A loop methionine in DNA-deoxyinosine glycosylase from Lentisphaerota offers a binder two kinds of contact: a backbone for hydrogen bonding and a nonpolar side chain for packing. This enzyme is the target of the 89-residue helical minibinder described here. All structures and binding outcomes are computational estimates, and none has been measured.

Target sequence: MVLVTHAFQPVYDADSRILILGTMPSPQSVKHGFYYSHPQNRFWPLLSALFHEPLPQTPEEKTALVLKHHLALWDVLAQCEINGAADASIRKPVPNDFTRVLHDTRIERIYTTGKAAHTLFQKHIASVIGRNAIYLPSTSPANQALYPWEKLLAAWQALLA

Starting binder sequence: DLQWLFDDAGHQLFLIRIILSGFEEYRDTPQYKKLYRMFQDIAAYYEEVKAGGRPTAAQIRRLYRQIADWMRAYDPFEADVARARAAAQ

Predicted starting complex, target first:
Amino acid sequence: MVLVTHAFQPVYDADSRILILGTMPSPQSVKHGFYYSHPQNRFWPLLSALFHEPLPQTPEEKTALVLKHHLALWDVLAQCEINGAADASIRKPVPNDFTRVLHDTRIERIYTTGKAAHTLFQKHIASVIGRNAIYLPSTSPANQALYPWEKLLAAWQALLA
Amino acid sequence: DLQWLFDDAGHQLFLIRIILSGFEEYRDTPQYKKLYRMFQDIAAYYEEVKAGGRPTAAQIRRLYRQIADWMRAYDPFEADVARARAAAQ
Repeated sequence: MVLVTHAFQPVYDADSRILILGTMPSPQSVKHGFYYSHPQNRFWPLLSALFHEPLPQTPEEKTALVLKHHLALWDVLAQCEINGAADASIRKPVPNDFTRVLHDTRIERIYTTGKAAHTLFQKHIASVIGRNAIYLPSTSPANQALYPWEKLLAAWQALLA
Repeated sequence: DLQWLFDDAGHQLFLIRIILSGFEEYRDTPQYKKLYRMFQDIAAYYEEVKAGGRPTAAQIRRLYRQIADWMRAYDPFEADVARARAAAQ
């Protein structure tokens, strides 16, 4: 039995209008100290392209880009337990509590990036807060075959709507 | 760096577990069983690579191909479930 715990604080301010949720940071993002910081993750290049910003390098620059464009970043899952390598079950999922973020912001749209985040949000969170999330394809390098850059960029245009 | 790509593949298996847990009521359907078997094959290969030490580029490419194949198989299953849920309302 392995306990998995979320490593980062949410990124938002009072003017955030769009919340972007993954599932939980990857080990490489934790190692590099910020959301989506795996060197081959396309999240930051994608936001740079969508908002016409220089590619941010540091956590401070990434935070500034997010807040400048009235976004918020977090993830769906606070912790869970994993049983055995061949067992697909996830035990004791603990979603993050969105009460404070939703109270302290003007979030009008919620996006989940990736199928896991979307599945968890719709199953455990949507009915509790009375709001649905809109699906966006994952920016992970593992999704490049299904979503090459142009297709990924086209799908993420929804963020600008 | 091959090690961080391998670590990312492990994270994708974690995410696939989460996806499958969201559809357990469909566990007896042929489509779910296929997705579950595909997951088990990827997980077994991941553990084989992990036990063998440093991952090679070929092993990484196979893991990423298998993960992409899983995701490709998942899409029509999700669409079928969404239609079934809408029809039941």

Binder helix 1 supplies most of the starting interface, with His11 and Phe14 meeting that methionine, target Met24. Helix 2 rests against target Ala88, and helix 3 reaches target Lys115, Pro141, Ala142 and Leu146. Each variant carries substitutions in the binder and is compared with the parent, the best design up to that point.

The substitution p.Leu15Phe, in helix 1, sharply decreases predicted affinity. Phenylalanine lies against target Thr23 and Ala116 just as leucine does, so the contacts alone do not explain the loss. The rigid ring may be too bulky for this space, and Leu15 stays.

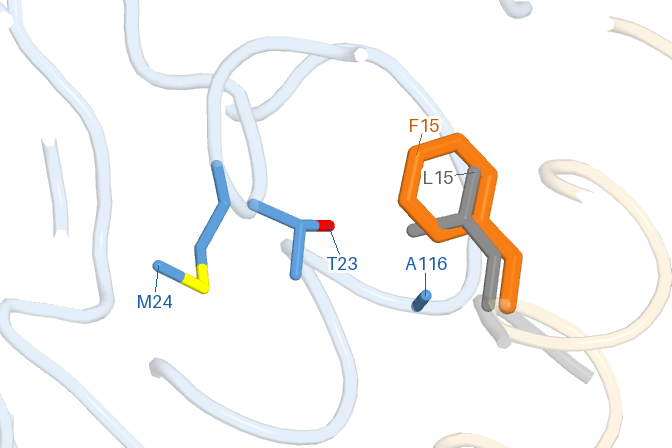
The p.Leu15Phe site with target Thr23, Met24 and Ala116, showing the old side chain in gray, the new one in orange and target residues in blue. Here and below, any dashes link polar atoms that lie close in one sampled model; the discussion ignores those that don't recur across predictions.

In helix 3, p.Tyr64Phe leaves computed binding about the same. Either ring covers target Pro141 and Ala142, suggesting that the hydroxyl adds little on this nonpolar patch. The parent keeps Tyr64.

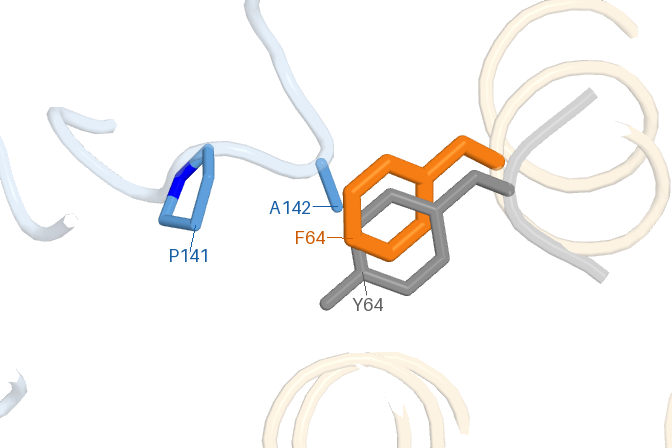
The p.Tyr64Phe site with target Pro141 and Ala142.

The variant p.Trp4Asn, near the start of helix 1, is expected to be a stronger binder. Tryptophan leans on target Gln28, His32 and Pro39. Asparagine gives up His32 but hydrogen-bonds to Gln28, preserving the Pro39 contact and a backbone hydrogen bond to target His38. A compact amide may suit this largely polar surface better than a large indole. This variant becomes the parent.

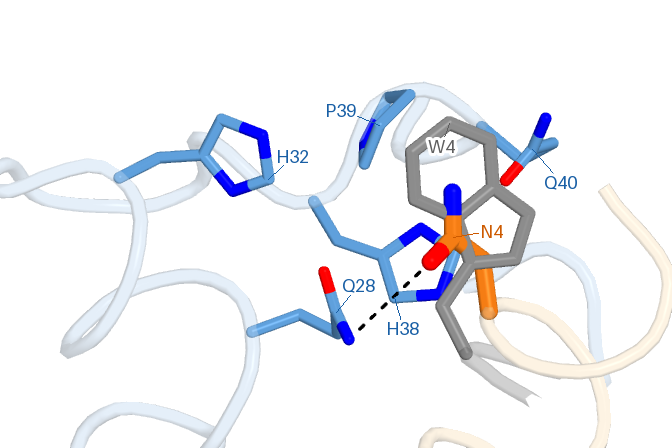
The p.Trp4Asn site with target Gln28, His32, His38 and Pro39.

Together, p.Asp1Tyr, p.Gln40Val and p.Tyr74Gln are computed to be unfavorable. At the binder's N terminus, Tyr1 settles against target Gln40, while Val40 in helix 2 loses a marginal contact with target Ala86. In helix 3, Gln74 only grazes target Lys115, against which the tyrosine packs. Losing that ring could be the cost, but the effects are not separated, and none of the three is kept.

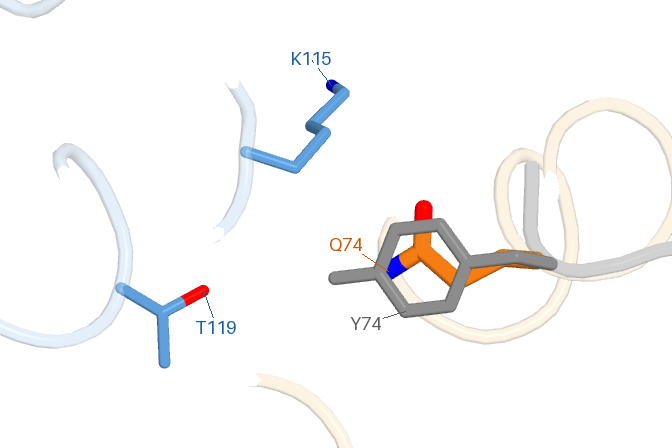
The p.Tyr74Gln site with target Lys115 and Thr119.

Predicted affinity hardly moves with p.Asp75Met in helix 3. In this parent, aspartate is only loosely associated with target Lys115 and Leu146, whereas methionine makes a nonpolar contact with Leu146. The contact brings no evident benefit, and Asp75 remains.

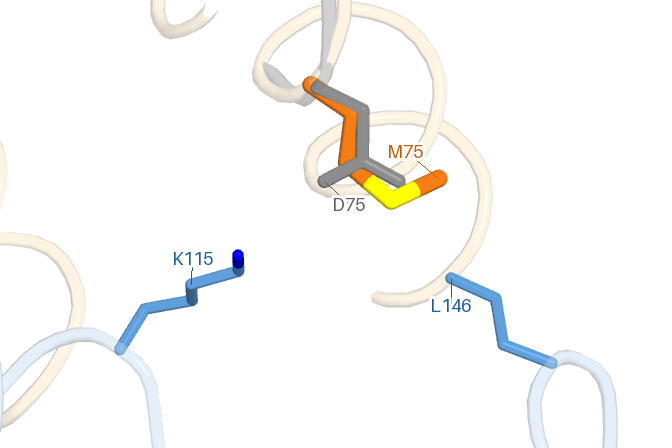
The p.Asp75Met site with target Lys115 and Leu146.

With p.Asn4Asp, computed binding goes down. The backbone hydrogen bond to target His38 survives, but the hydrogen bond to target Gln28 gives way to simple packing, and contact with target Pro39 is lost. Since the two side chains are similar in size, the negative charge or missing amide donor is the likely cause. Asn4 is retained.

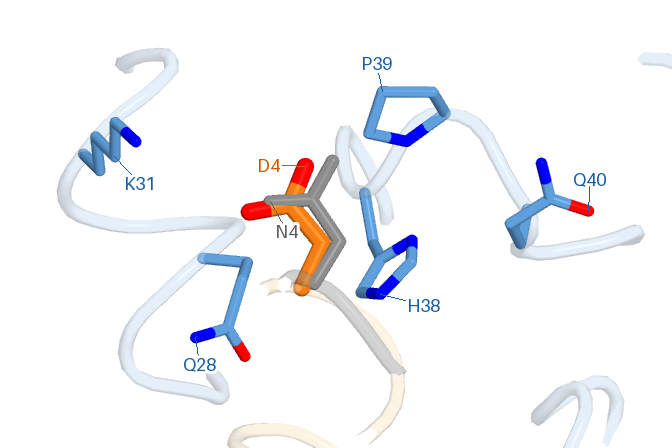
The p.Asn4Asp site with target Gln28, Lys31, His38 and Pro39.

Farther along helix 1, p.Leu20Tyr is expected to hurt considerably. Both residues touch target Ala88, so the contacts offer no explanation. The longer aromatic side chain may be hard to accommodate beside that loop or within the binder itself. The variant is set aside.

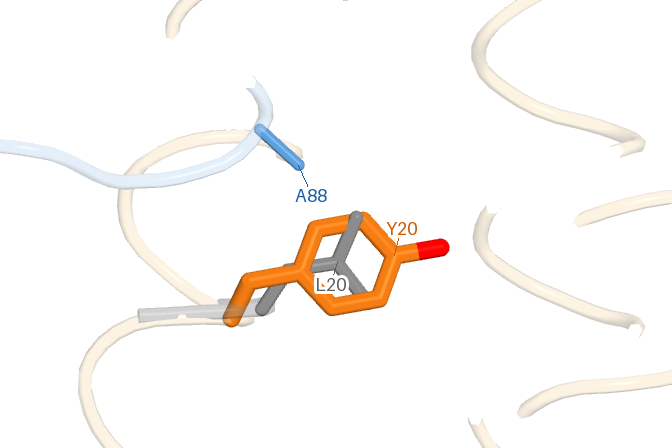
The p.Leu20Tyr site with target Ala88.

At the neighboring position, p.Ser21His increases predicted affinity. Serine simply rests against target Ile90, whereas histidine also hydrogen-bonds to its backbone. The imidazole's greater reach plausibly accounts for the gain, which comes even though binder Leu20 loses contact with target Ala88. His21 joins Asn4 in the new parent.

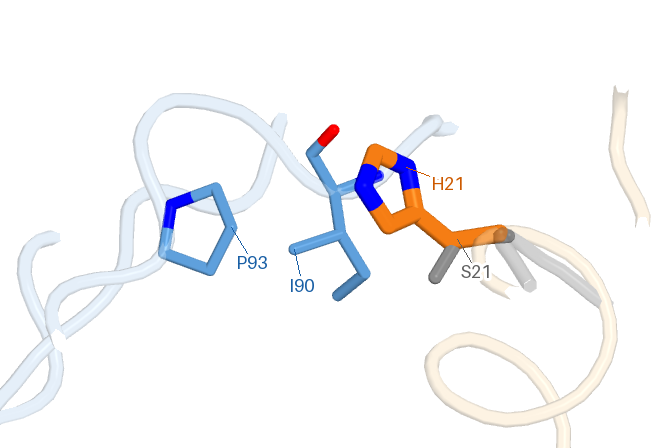
The p.Ser21His site with target Ile90 and Pro93.

The helix 1 combination of p.Asn4Leu, p.Asp8Glu and p.Phe23Tyr is computed to be favorable. Leu4 gives up the hydrogen bond to target Gln28 but packs against Gln28 and Pro39, with the backbone bond to target His38 intact. Glu8 keeps aspartate's hydrogen bond to target Ser140 and contact with Pro141, while leaving His38. Tyr23 sits on target Thr119 as phenylalanine does. Elsewhere, binder Tyr74 gains a hydrogen bond to Thr119, and binder Glu78 loses its salt bridge to target Lys115. No single substitution can be credited, and all three pass into the parent.

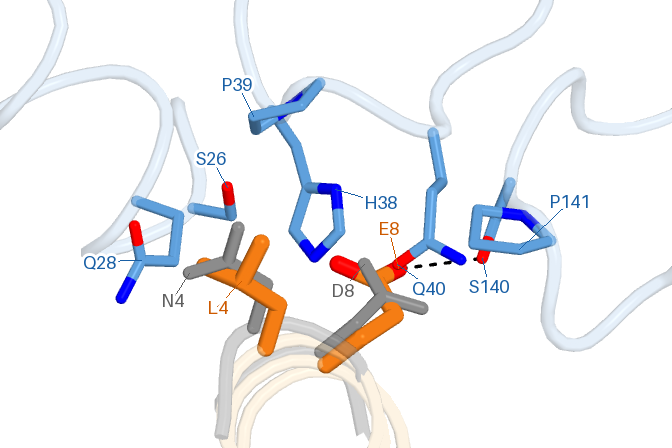
The p.Asn4Leu and p.Asp8Glu sites with target Gln28, His38, Pro39, Ser140 and Pro141.

The substitution p.Leu4Thr is computed to be roughly neutral. Threonine holds the contacts with target Gln28 and His38 but not Pro39, while binder Glu78 regains its salt bridge to target Lys115. Position 4 apparently accepts a small polar residue as readily as leucine, which stays.

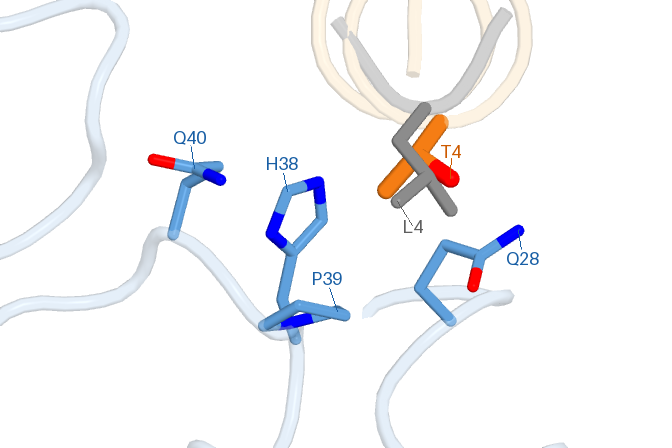
The p.Leu4Thr site with target Gln28, His38 and Pro39.

For p.Leu5Gln, also in helix 1, computed binding is essentially level. Leucine lies against target Gln40 and Pro141, whereas glutamine merely brushes His38 and Gln40. Binder Glu8 picks up target His38, and binder Tyr64 loses target Pro141. Close packing at position 5 seems dispensable, but the parent is unchanged.

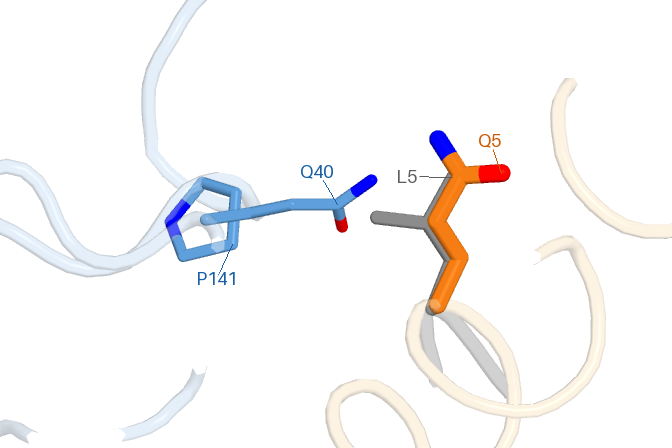
The p.Leu5Gln site with target Gln40 and Pro141.

The helix 1 variant p.Ile19Leu is expected to bind about as well as the parent. Both isomers contact target Lys115 and Ala116. Among the surrounding shifts, hydrogen bonds from binder Gly22 to target Lys123 and from binder Tyr74 to target Thr119 disappear, while the binder gains packing against target Ile82 and Ala88 and a salt bridge to Lys115. These changes may offset one another. Ile19 is kept.

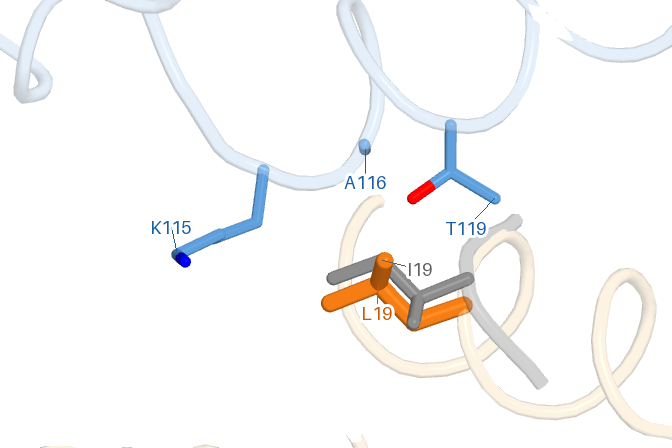
The p.Ile19Leu site with target Lys115, Ala116 and Thr119.

Repeated in the current parent, p.Tyr64Phe makes little difference to predicted affinity. This time phenylalanine touches target Ala142 without Pro141, and binder Met71 loses contact with target Lys115. The hydroxyl again appears unimportant, and the substitution is not adopted.

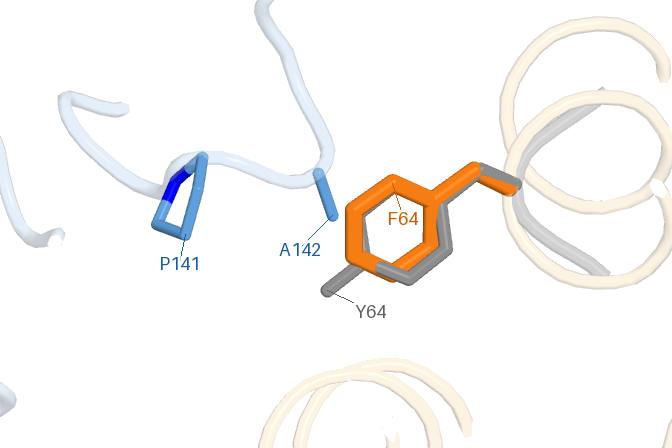
The p.Tyr64Phe site with target Pro141 and Ala142.

A variant combining p.Gln12Arg in helix 1 with p.Ala68Ser and p.Arg72Tyr in helix 3 is expected to be a weaker binder. Gln12 hydrogen-bonds to target Ser140 and touches Ala142, and Arg72 lies along target Leu146; neither replacement finds a lasting partner. Position 68 stays at the fringe of target Ala145 and Leu146. The losses at positions 12 and 72 are plausible causes, though neither is isolated. The parent stands.

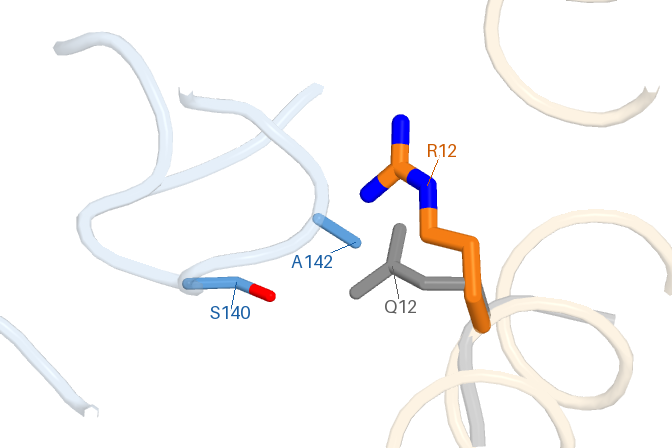
The p.Gln12Arg site with target Ser140 and Ala142.

Introducing p.Leu5Phe is expected neither to help nor to hurt appreciably. The ring keeps leucine's contact with target Gln40 but loses Pro141. Together with the glutamine variant, this suggests a permissive position. Leu5 remains.

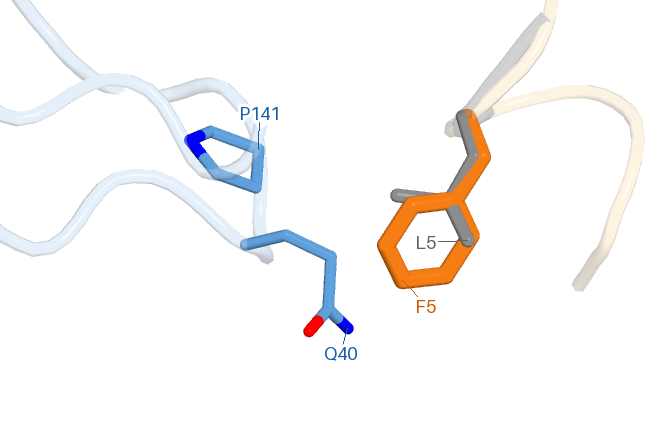
The p.Leu5Phe site with target Gln40 and Pro141.

With p.Ile18Ser in helix 1, predicted affinity is about unchanged. Isoleucine fills a largely nonpolar patch formed by target Thr23, Ile90, Ala116 and Leu120, of which serine reaches only Leu120. Binder Arg17 shifts from target Ile90 to Ser89, and binder Glu78 replaces Asp75 as the partner of target Lys115. The contacts do not explain why so much lost packing is tolerated. The parent keeps Ile18.

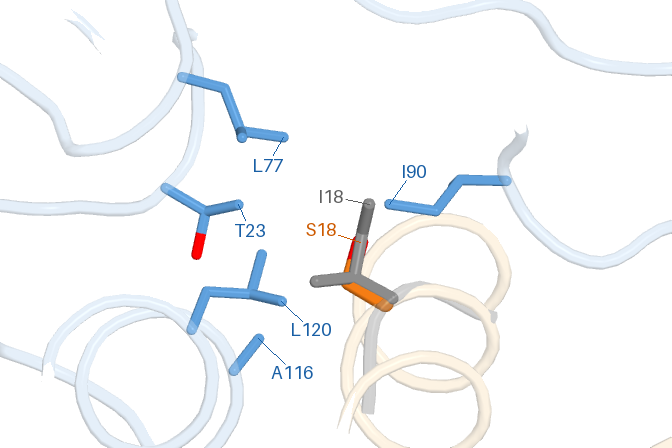
The p.Ile18Ser site with target Thr23, Ile90, Ala116 and Leu120.

When p.Leu4Trp, p.Glu8Asp and p.His21Ser restore three starting residues, computed binding goes down steeply. Trp4 regains target His32 and Asp8 regains target His38, while Ser21 exchanges packing against target Ile90 and Pro93 for a backbone hydrogen bond to target Lys123. Binder Gly22 loses its own bond to Lys123, binder Tyr23 leaves target Thr119, and binder Tyr74 no longer hydrogen-bonds to it. The result agrees with the earlier single substitutions at positions 4 and 21, but leaves the role of position 8 unresolved. The reversions are discarded.

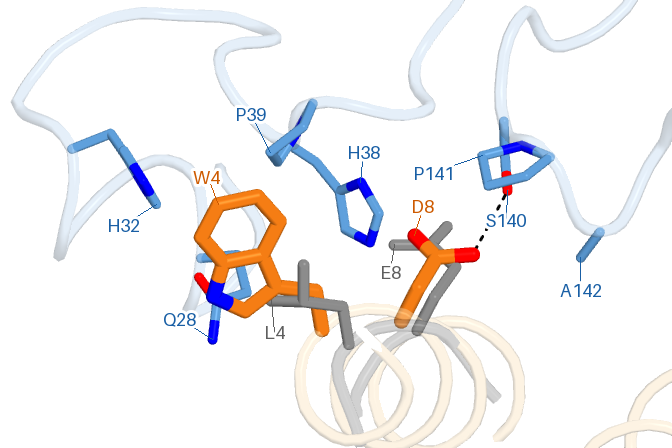
The p.Leu4Trp and p.Glu8Asp sites with target Gln28, His32, His38, Pro39, Ser140 and Pro141.

Spread across the three helices, p.Phe14Leu, p.Ala43Thr and p.Asp75Glu are computed to be about neutral overall. Leu14 keeps target Ile82 but loses the ring's contacts with Met24 and Cys80, while Thr43 meets target Ala86 more fully than alanine does. Glu75 lacks aspartate's salt bridge to target Lys115, which binder Glu78 takes over. Gains may mask losses here, and none of these substitutions is carried forward.

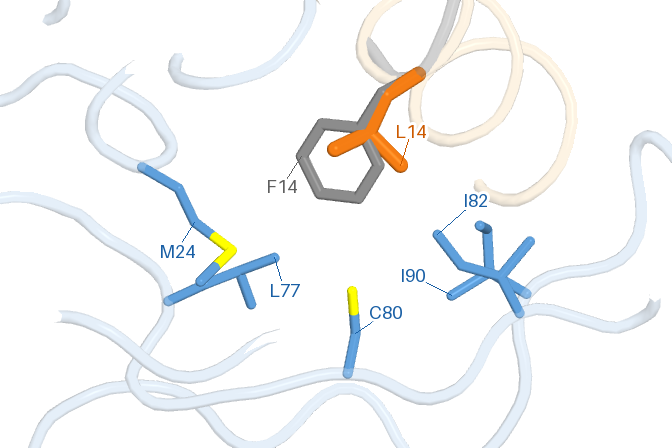
The p.Phe14Leu site with target Met24, Cys80 and Ile82.

The best design overall is the parent established by p.Asn4Leu, p.Asp8Glu and p.Phe23Tyr. It differs from the starting design by p.Trp4Leu, p.Asp8Glu, p.Ser21His and p.Phe23Tyr, and is expected to be a much stronger binder, with a confidently predicted interface.

Final binder sequence: DLQLLFDEAGHQLFLIRIILHGYEEYRDTPQYKKLYRMFQDIAAYYEEVKAGGRPTAAQIRRLYRQIADWMRAYDPFEADVARARAAAQ

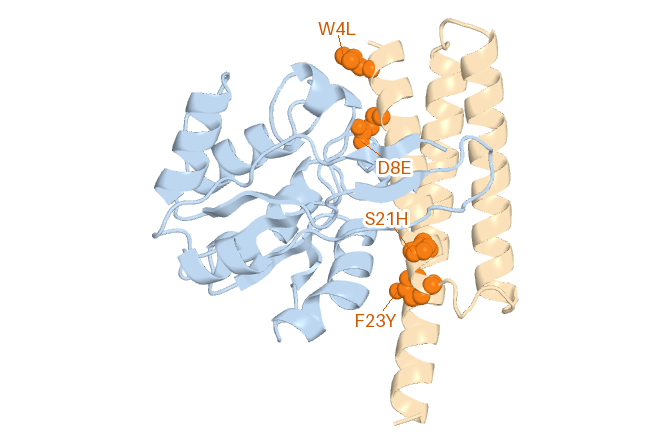
The whole final complex, with the target in pale blue, the binder in pale orange and side chains that differ from the start as orange spheres.

Against this target, the predictions favor an interface carried by helix 1. Its polar residues supply hydrogen bonds: Asp7 to target Gln28, Glu8 and Gln12 to target Ser140, His11 to the backbone of target Met24, and Arg17 to the backbone of target Ala85 and Asp87. Its nonpolar Phe14, Leu15, Ile18 and Ile19 cover the surface around target Met24, Ile82, Ile90 and Ala116. Aromatic residues in helix 2 add support at target Ala88, and helix 3 offers packing and an acidic partner for target Lys115. Several of these roles rest on the modelled structure alone, as binder positions 7, 11 and 17 are never varied.

The clearest predicted preferences in the binder are for an uncharged side chain of modest size at position 4, such as leucine, threonine or asparagine, and for histidine at position 21, beside target Ile90 and Pro93. Glu8 and Tyr23 are supported only as part of a combination. Positions 5, 18, 19, 64 and 75 tolerate the replacements tried, without gain. The predictions argue against tryptophan or aspartate at position 4 and, less certainly, against giving up the contacts of Gln12, Arg72 or Tyr74. They strongly favor leucine over phenylalanine at position 15 and over tyrosine at position 20.